# Reading a nanobody interface on the KEOPS complex Pcc1-like subunit

The target is the KEOPS complex Pcc1-like subunit from *Ignisphaera aggregans*, and the binder is a nanobody; residues in both are numbered sequentially along the chain shown.

Target sequence: MNVVNTLSNKADLVLNLSGDECNMTEIIYNSIFAEVINPANVGKIITKITLDNCSIKIHVEADTISHLRAFLNSILYLINTSIGIIKIGKEFKQSQTQK

Starting nanobody: QVQLVESGGGSVQAGGSLRLSCAASGNTAHVILLGWFRQAPGKEREGVAALIARTGDTYYADSVKGRFTVSLDNAKNTVYLQMNSLKPEDTALYYCAATELYDKHGLLSVGLWEYWGQGTQVTVSA

Backbone model:
């Protein structure tokens, strides 16, 4: 009998980067992978992160609601920061190519 | 759905070596952990080795550290267990396993692992 571990506090995050932003998806995935599998200060936690084309899905289960919230806040901050950095880089590159 | 098929089991005298192979097929793109478990007669299934597919990082049960090595050939989608310096107490049915879940505190816990092979027998005689 195959038994999958579960905890009582669960969430799913889905990031869809359709259209022109799809090429950012793998970069964002790589930038957050380590934090998803080894988050700091969040207690007992089970995670899953998947990359499919233009989509990143994160599943998390935590022993407490406080640990779930801490995990989600940390990951959302990293995703937001990564998107911002990539967009700044694209604006700089576009400015250079106009010359 | 991930399918796992082990091979390479057999009989060997103590001190000998065997290499187990596990061919993974199906939807393997989301697998984060690959590993090996074993079950000796009359005992519970126990974790032997785990590997993070993306990074290649490996983890071992204390009873096999220094003797066993887990590795992954991404091109063949095949995970290996090299077993050296085999002892009679290594005799067991060896299972390949995979999961899309990660728990840093329970990497070798049976309950974390979602997909299982049918097992291959390893017998080590004195």
């Amino acid at each position: 009998m195959n038994v999958v571990n579960t905890l009582s506090n669960k969430a799913d995050l889905v990031l869809n980067l359709s259209g022109d932003e799809c090429n950012m998806t793998e970069i964002i995935y790589n930038s957050i992978f380590a934090e998803v599998i080894n988050p700091a200060n969040v207690g007992k936690i089970i995670t899953k992160i998947t990359l499919d084309n233009c989509s990143i899905k994160i599943h998390v289960e935590a022993d407490t609601i406080s640990h779930l919230r801490a995990f989600l806040n940390s990951i959302l901050y990293l995703i937001n920061t990564s998107i911002g950095i990539i967009k700044i880089g694209k604006e700089f590159k576009q400015s250079q190519t106009q010359k | 759905q991930v399918q796992l098929v082990e091979s390479g089991g057999g009989s060997v005298q103590a001190g000998g070596s065997l290499r187990l192979s596990c061919a993974a097929s199906g939807n393997t793109a989301h697998v984060i952990l690959l590993g090996w478990f074993r079950q000796a007669p009359g005992k519970e299934r126990e974790g032997v080795a785990a590997l993070i597919a993306r990074t290649g990082d490996t983890y071992y049960a204390d009873s096999v550290k220094g003797r066993f090595t887990v590795s992954l050939d991404n091109a063949k989608n095949t995970v290996y267990l090299q077993m050296n310096s085999l002892k009679p107490e290594d005799t067991a049915l060896y299972y390949c396993a995979a999961t899309e879940l990660y728990d840093k505190h329970g990497l070798l816990s049976v309950g974390l692992w979602e997909y299982w092979g049918q097992g291959t027998q390893v017998t080590v005689s004195a």

Every structure and every change in binding described here comes from a computer model that predicts the interface and scores it, not from an experiment.

## 1. L101R

The first variant makes one swap in CDR3, the nanobody's longest binding loop: L101->R. In the starting design, L101 rests against the target's V4, I46 and K48, a greasy side chain partly facing a lysine. Arginine is longer and positively charged.

The result is a large predicted gain, and R101 is carried forward. R101 keeps its contact with V4 and I46, bonds to the backbone of N5 and forms a salt bridge with E61. The likely reason is that arginine adds polar and charged contacts without giving up the apolar ones.

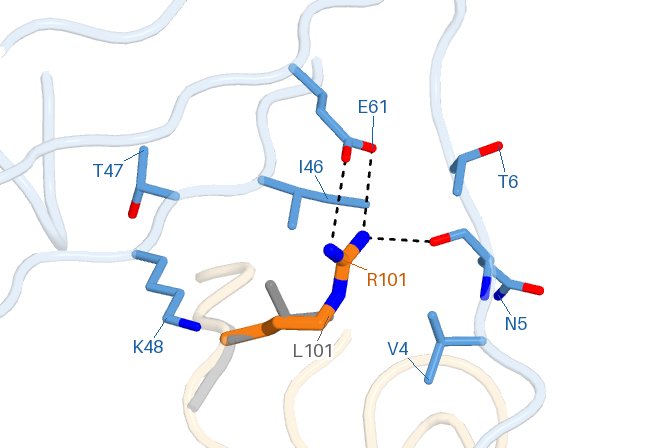
Close-up of L101R, with the old side chain in gray, the new one in orange and target residues V4, N5, T6, I46, T47, K48 and E61 in blue. Here and below, any dashes link polar atoms that lie close in one sampled model; some don't hold up in repeat predictions, and the text doesn't count them.

## 2. R54I

This variant moves to CDR2 with R54->I. In the running best, R54 lies against the target's Y29 and F33 and hydrogen-bonds to N30. Isoleucine could still offer apolar contact, but it has neither charge nor hydrogen-bonding groups in its side chain.

Predicted binding is much weaker, so R54 stays. The model no longer settles on a reliable placement for the nanobody, which leaves no new contacts to read. Losing the bond to N30 probably contributes, since isoleucine's side chain cannot replace it.

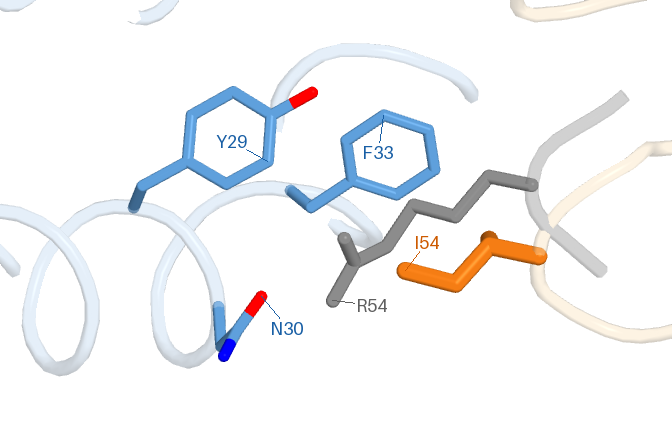
Close-up of R54I, with target residues Y29, N30 and F33.

## 3. E114N

Back in CDR3, the swap is E114->N. E114 sits near the end of the loop, against the target's V4. Asparagine is shorter and carries no charge.

The variant falls far behind in the prediction, and E114 is kept. Again no trustworthy pose emerges. One contact with a valine hardly explains so large a loss, so its cause remains open.

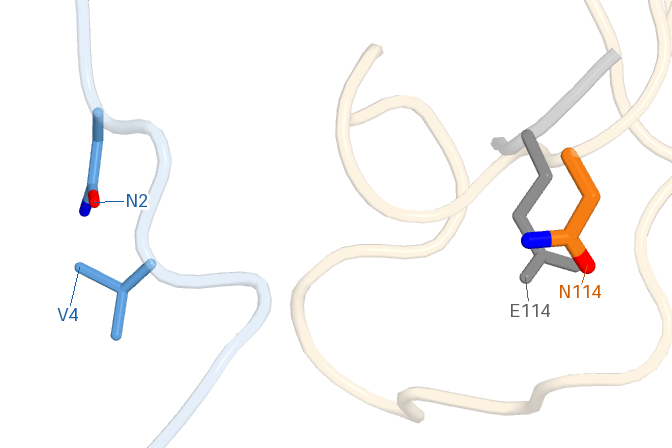
Close-up of E114N, with target residues N2 and V4.

## 4. E114A

The same position is tried with E114->A, which removes nearly the whole side chain. The residue being replaced still has V4 as its target contact.

Predicted binding is reduced, and the running best is unchanged. A114 has no lasting contact with the target. Elsewhere, the nanobody's I32 loses F33, R101 loses its salt bridge with E61, and G111 loses a backbone-to-backbone bond with N5; I52 gains contact with I37. Alanine and asparagine are both smaller than glutamate and uncharged, so these two variants can't say whether size or charge matters more.

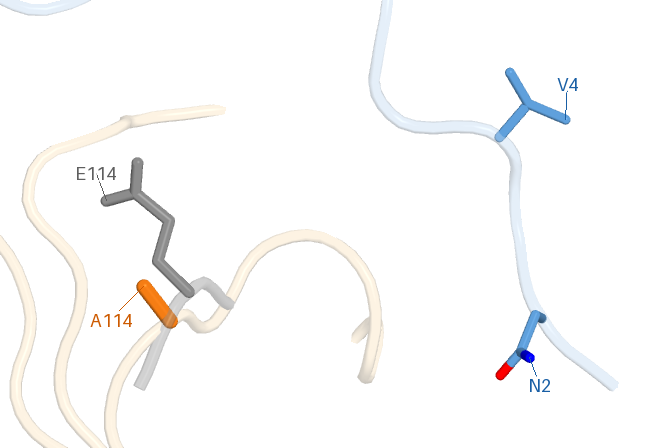
Close-up of E114A, with target residues N2 and V4.

## 5. Y115D

Next door in CDR3, Y115->D exchanges a large aromatic ring for a small, negatively charged side chain. Y115 has no steady contact with the target in the running best.

This one comes out behind in the prediction and is not adopted. D115 doesn't touch the target steadily either. The nanobody's I52 gains I37 while I32 loses F33. Since the residue itself makes no contact before or after, any effect is probably indirect, perhaps through the shape of the loop.

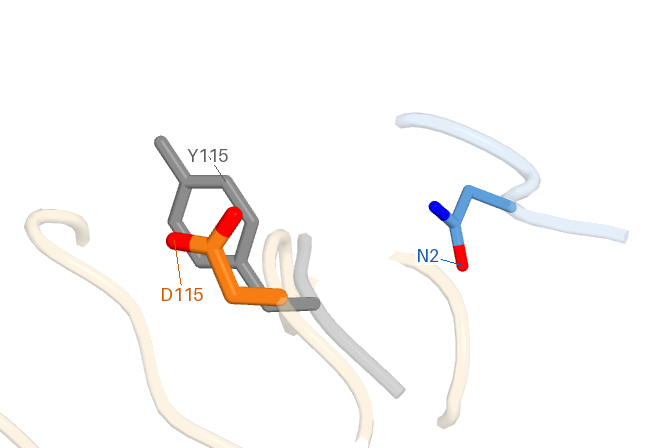
Close-up of Y115D, with target residue N2.

## 6. Y115A

Here the swap is Y115->A, which removes the ring without adding a charge. The starting point is the same tyrosine, with no steady target contact.

The swap is predicted to destabilize the complex, and Y115 remains. A115 makes no direct contact. S109 picks up a hydrogen bond to N5 and I52 reaches I37, but R101 loses its salt bridge with E61. The loss without any added charge suggests that the missing ring matters in itself.

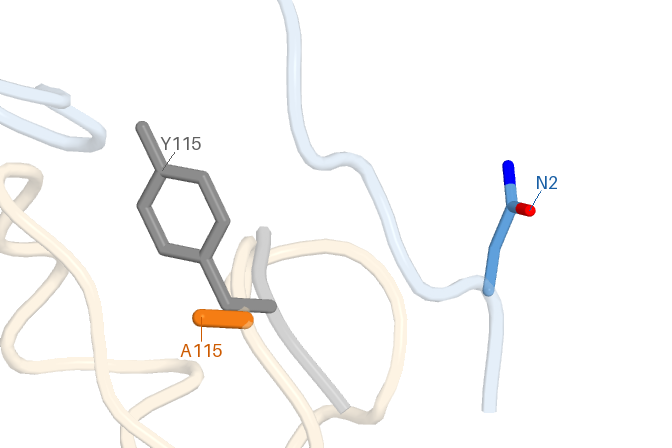
Close-up of Y115A, with target residue N2.

## 7. Y102P

In the middle of CDR3, the swap is Y102->P. Y102 lies against the target's I37, and its backbone pairs with the backbone of T47. Proline is smaller, is not aromatic and restricts the backbone.

There is a large predicted loss, and Y102 stays in the running best. The model finds no dependable pose. Proline changes both the side chain and the backbone here, so either could be responsible.

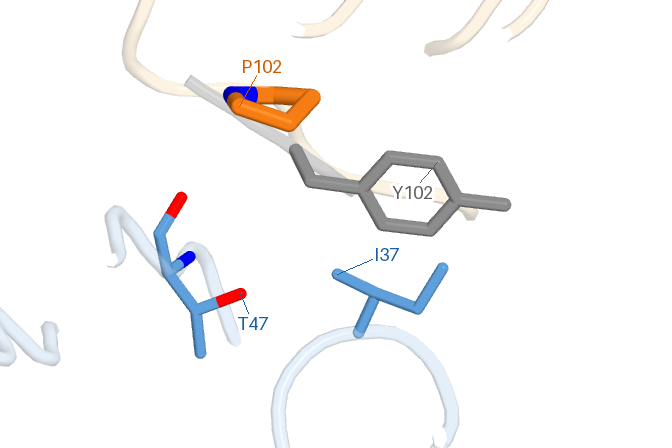
Close-up of Y102P, laid onto the earlier design's pose, with target residues I37 and T47.

## 8. R101T

This variant returns to the position of the first swap with R101->T. R101 touches V4 and I46, bonds to the backbone of N5 and pairs with E61. Threonine is short and uncharged.

Predicted binding is far weaker, so R101 is retained. No confident placement is left to inspect. Threonine is probably too short to cover the same ground, and it can't form the salt bridge.

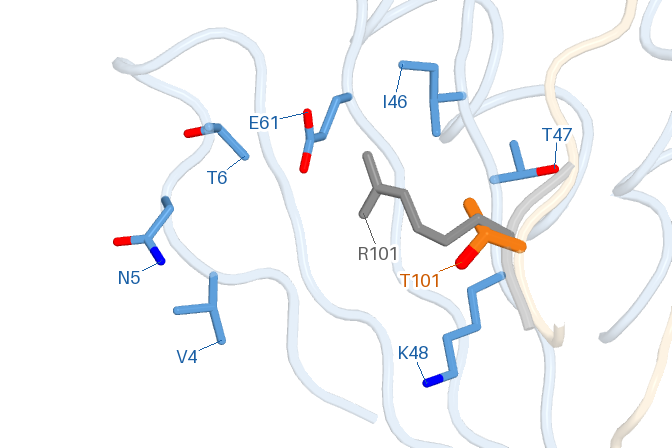
Close-up of R101T, with target residues V4, N5, T6, I46, T47, K48 and E61.

## 9. Y115V

Y115->V puts a mid-sized, branched apolar side chain where the tyrosine was. As before, the tyrosine itself has no steady contact with the target.

The prediction puts this variant behind the running best, which stands. V115 makes no steady contact, though S109 gains a hydrogen bond to N5. That extra bond evidently doesn't compensate, and an apolar side chain without a ring seems not to be enough.

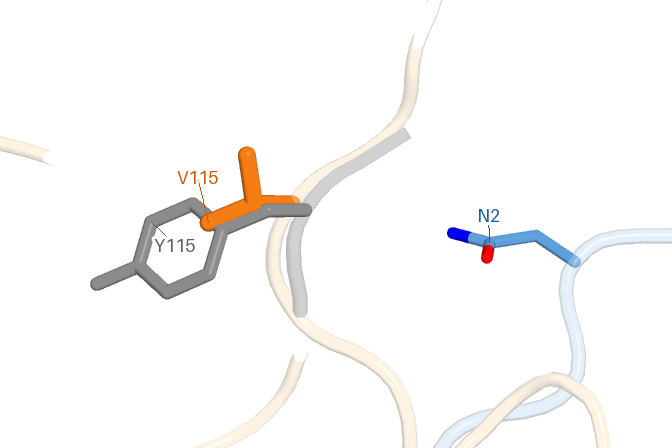
Close-up of Y115V, with target residue N2.

## 10. R101S

Another swap at position 101, R101->S, brings in a side chain even smaller than threonine. At stake are the same contacts with V4, I46, the N5 backbone and E61.

A large predicted loss follows, and R101 is kept. The pose is again unreliable. As with threonine, the likely problem is a side chain too small to replace arginine's contacts.

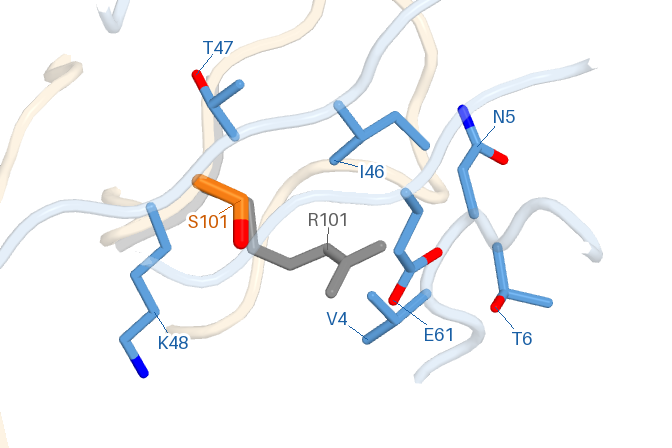
Close-up of R101S, with target residues V4, N5, T6, I46, T47, K48 and E61.

## 11. H30I

In CDR1, the swap is H30->I. H30 rests against the target's T50 and hydrogen-bonds to D52, an acidic residue. Isoleucine is apolar.

Predicted binding is weaker, and H30 remains. I30 still meets T50 but no longer bonds to D52, and nearby I32 loses F33. The lost polar partner for D52 is a reasonable explanation, though the change at I32 may also contribute.

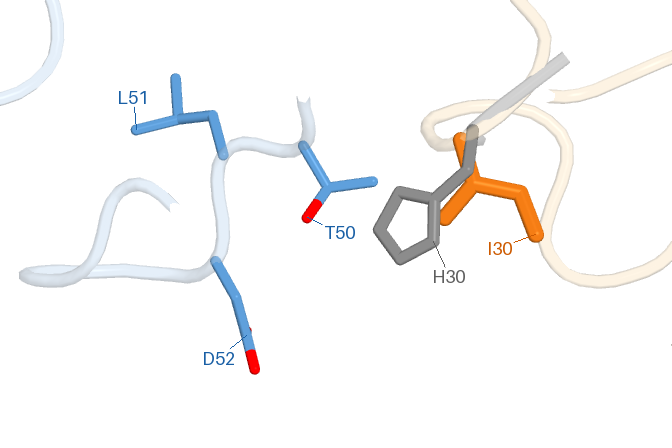
Close-up of H30I, with target residues T50, L51 and D52.

## 12. L112Q

L112->Q places a polar side chain late in CDR3. L112 has only light contact with the target's V4, N5 and I46.

The variant is predicted to bind less well, so L112 stays. Q112 still grazes V4 and N5 but no longer reaches I46. A polar side chain probably suits the apolar neighbors V4 and I46 less well.

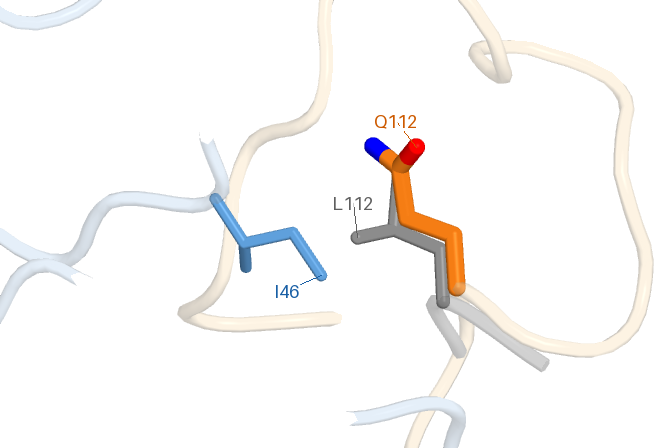
Close-up of L112Q, with target residue I46.

## 13. Y115W

Y115->W replaces one large aromatic side chain with another. The tyrosine has no steady target contact to lose.

Predicted binding is essentially unchanged, and the running best keeps Y115. W115 doesn't contact the target steadily either. Set beside aspartate, alanine and valine, this result suggests that a large aromatic ring is what the position needs.

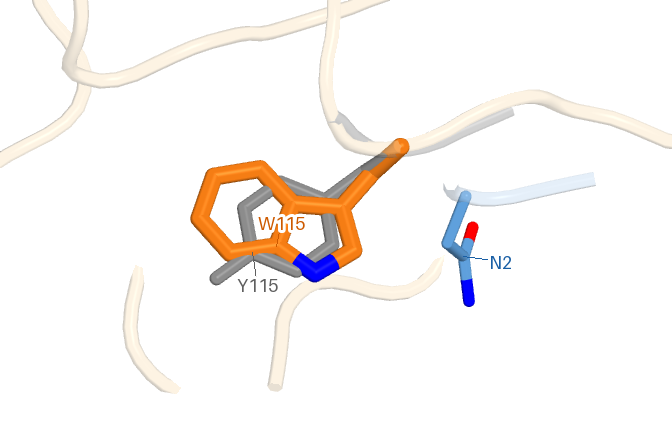
Close-up of Y115W, with target residue N2.

## 14. H105Q

This CDR3 swap is H105->Q. H105 only grazes the target's G43. Glutamine is polar, flexible and uncharged.

The variant comes out ahead in the prediction, and Q105 joins R101 in the running best. Q105 lightly touches both G43 and K44, while neighboring K104 loses its bond to the backbone of P39. These small changes don't clearly account for the gain.

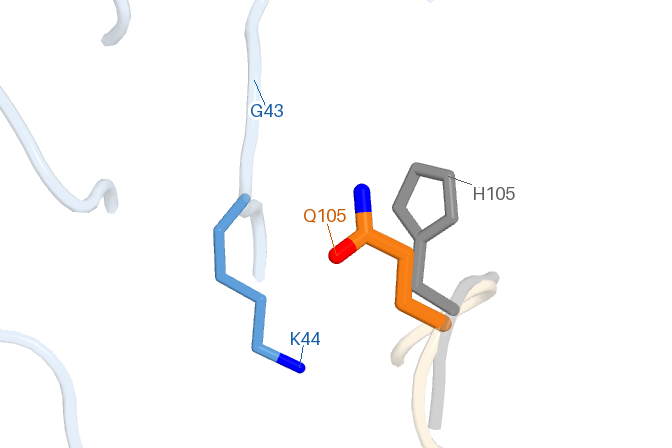
Close-up of H105Q, with target residues G43 and K44.

## 15. L112I

Position 112 is tried again with L112->I, which keeps the side chain apolar and the same size but changes its branching. L112 now lightly touches N5 and I46.

The swap is predicted to stabilize the complex, and I112 is carried forward. I112 has light contact with V4 and I46. Y102 gains a hydrogen bond to the backbone of I37, while K104 loses its contact with N38. The better result may come through Y102 as much as through I112 itself.

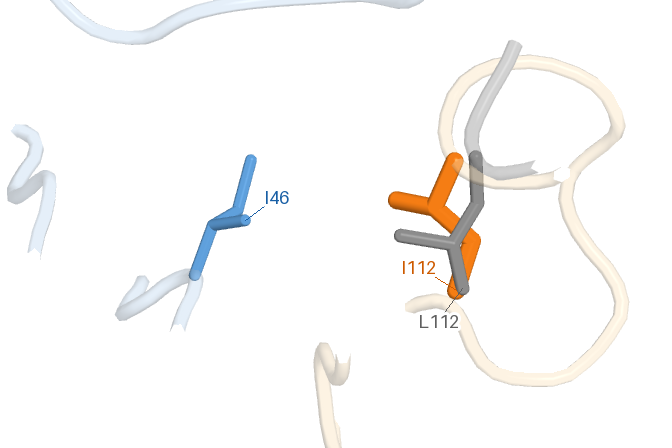
Close-up of L112I, with target residue I46.

## 16. D103E

D103->E keeps the negative charge and lengthens the side chain. In the running best, D103 forms a salt bridge with the target's K44 and lies against I46.

Predicted binding is reduced, so D103 stays. E103 touches K44 and I46, but the salt bridge is gone. Also lost are R54's salt bridge with E26, Y102's bond to the I37 backbone and I52's contact with I37; K104 regains N38. Charge alone is evidently not enough, and the shorter acid seems to fit better.

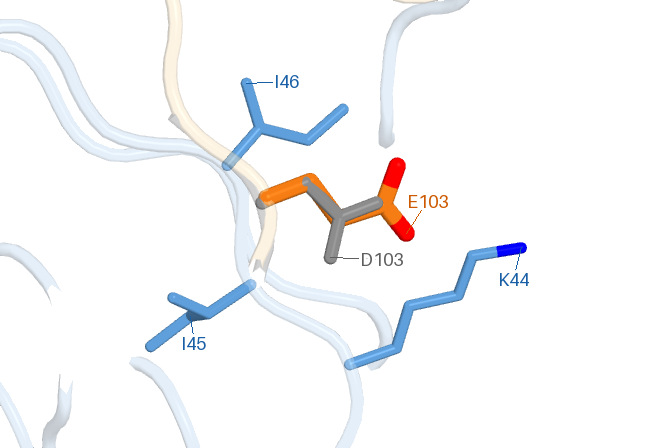
Close-up of D103E, with target residues K44, I45 and I46.

## 17. Q105W

Q105->W puts a bulky aromatic ring at position 105. Q105 now bonds to the backbone of G43 and rests against K44.

The outcome is a large predicted loss, and Q105 is retained. W105 makes only light contact with G43 and K44. R54 loses its salt bridge with E26 and Y102 its bond to the I37 backbone, while K104 regains N38. Tryptophan is probably too bulky here, and it doesn't replace the bond to G43.

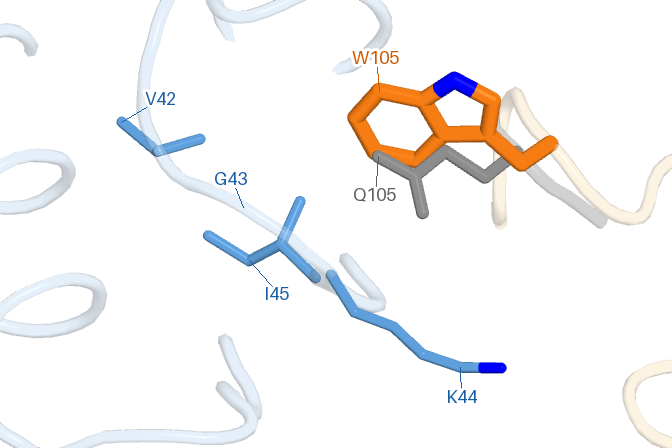
Close-up of Q105W, with target residues V42, G43, K44 and I45.

## 18. R101L

R101->L restores the starting residue at 101, now alongside Q105 and I112. R101 touches V4 and I46, bonds to the N5 backbone and pairs with E61.

Predicted binding is about the same, and R101 stays in the running best. L101 gives up the hydrogen bond and salt bridge but touches K48 as well as V4 and I46. Arginine's large advantage in the first variant therefore doesn't reappear in this background, and the contacts don't show why.

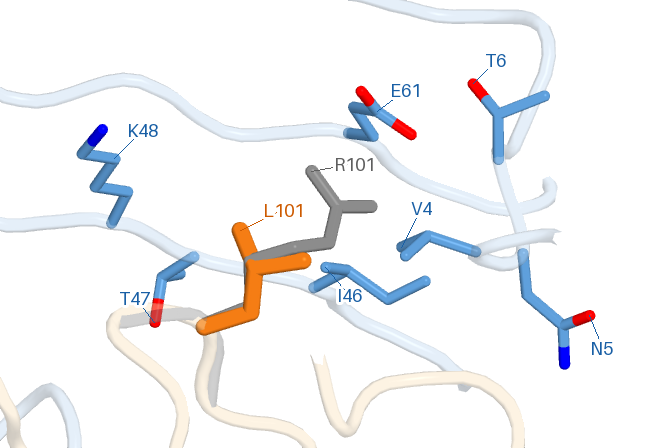
Close-up of R101L, with target residues V4, N5, T6, I46, T47, K48 and E61.

## The final design

The overall best carries L101R, H105Q and L112I, and its predicted binding is far stronger than the starting design's.

Final nanobody: QVQLVESGGGSVQAGGSLRLSCAASGNTAHVILLGWFRQAPGKEREGVAALIARTGDTYYADSVKGRFTVSLDNAKNTVYLQMNSLKPEDTALYYCAATERYDKQGLLSVGIWEYWGQGTQVTVSA

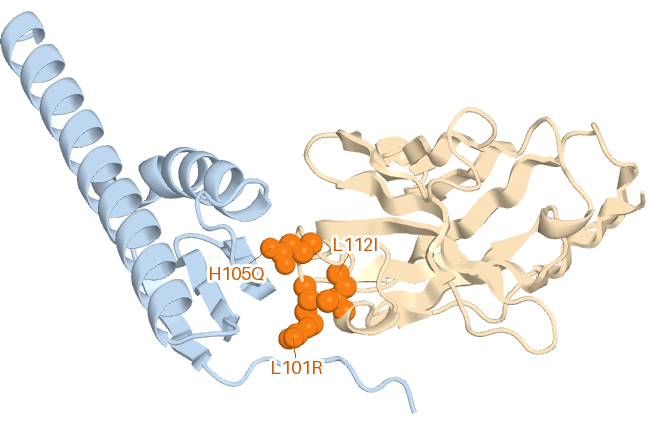
The whole final complex, with the target in pale blue, the nanobody in pale orange and the side chains that differ from the start as orange spheres.

## What this target wants from a binder

The predictions favor a CDR3 that combines apolar contact with well-placed charge. Position 101, facing V4 and I46, needs a side chain with reach: arginine and leucine score alike in the latest background, while serine and threonine fare far worse. At 103, a short acid suits K44 better than a longer one. Position 105 favors a modest polar side chain near G43 and K44, not a bulky ring. Position 112 favors an apolar residue, isoleucine over leucine, and disfavors glutamine.

Some positions matter beyond their direct contacts. Position 115 favors a large aromatic side chain, even though it doesn't steadily touch the target. Glutamate is best kept at 114, though whether for its size or its charge is unresolved. Y102 should not become proline.

Outside CDR3, the predictions favor a polar partner for D52 at position 30, and arginine at 54, where it meets Y29, N30, F33 and E26. E100 pairs with K48 in the final model, but no swap tests it, so its importance is only an expectation.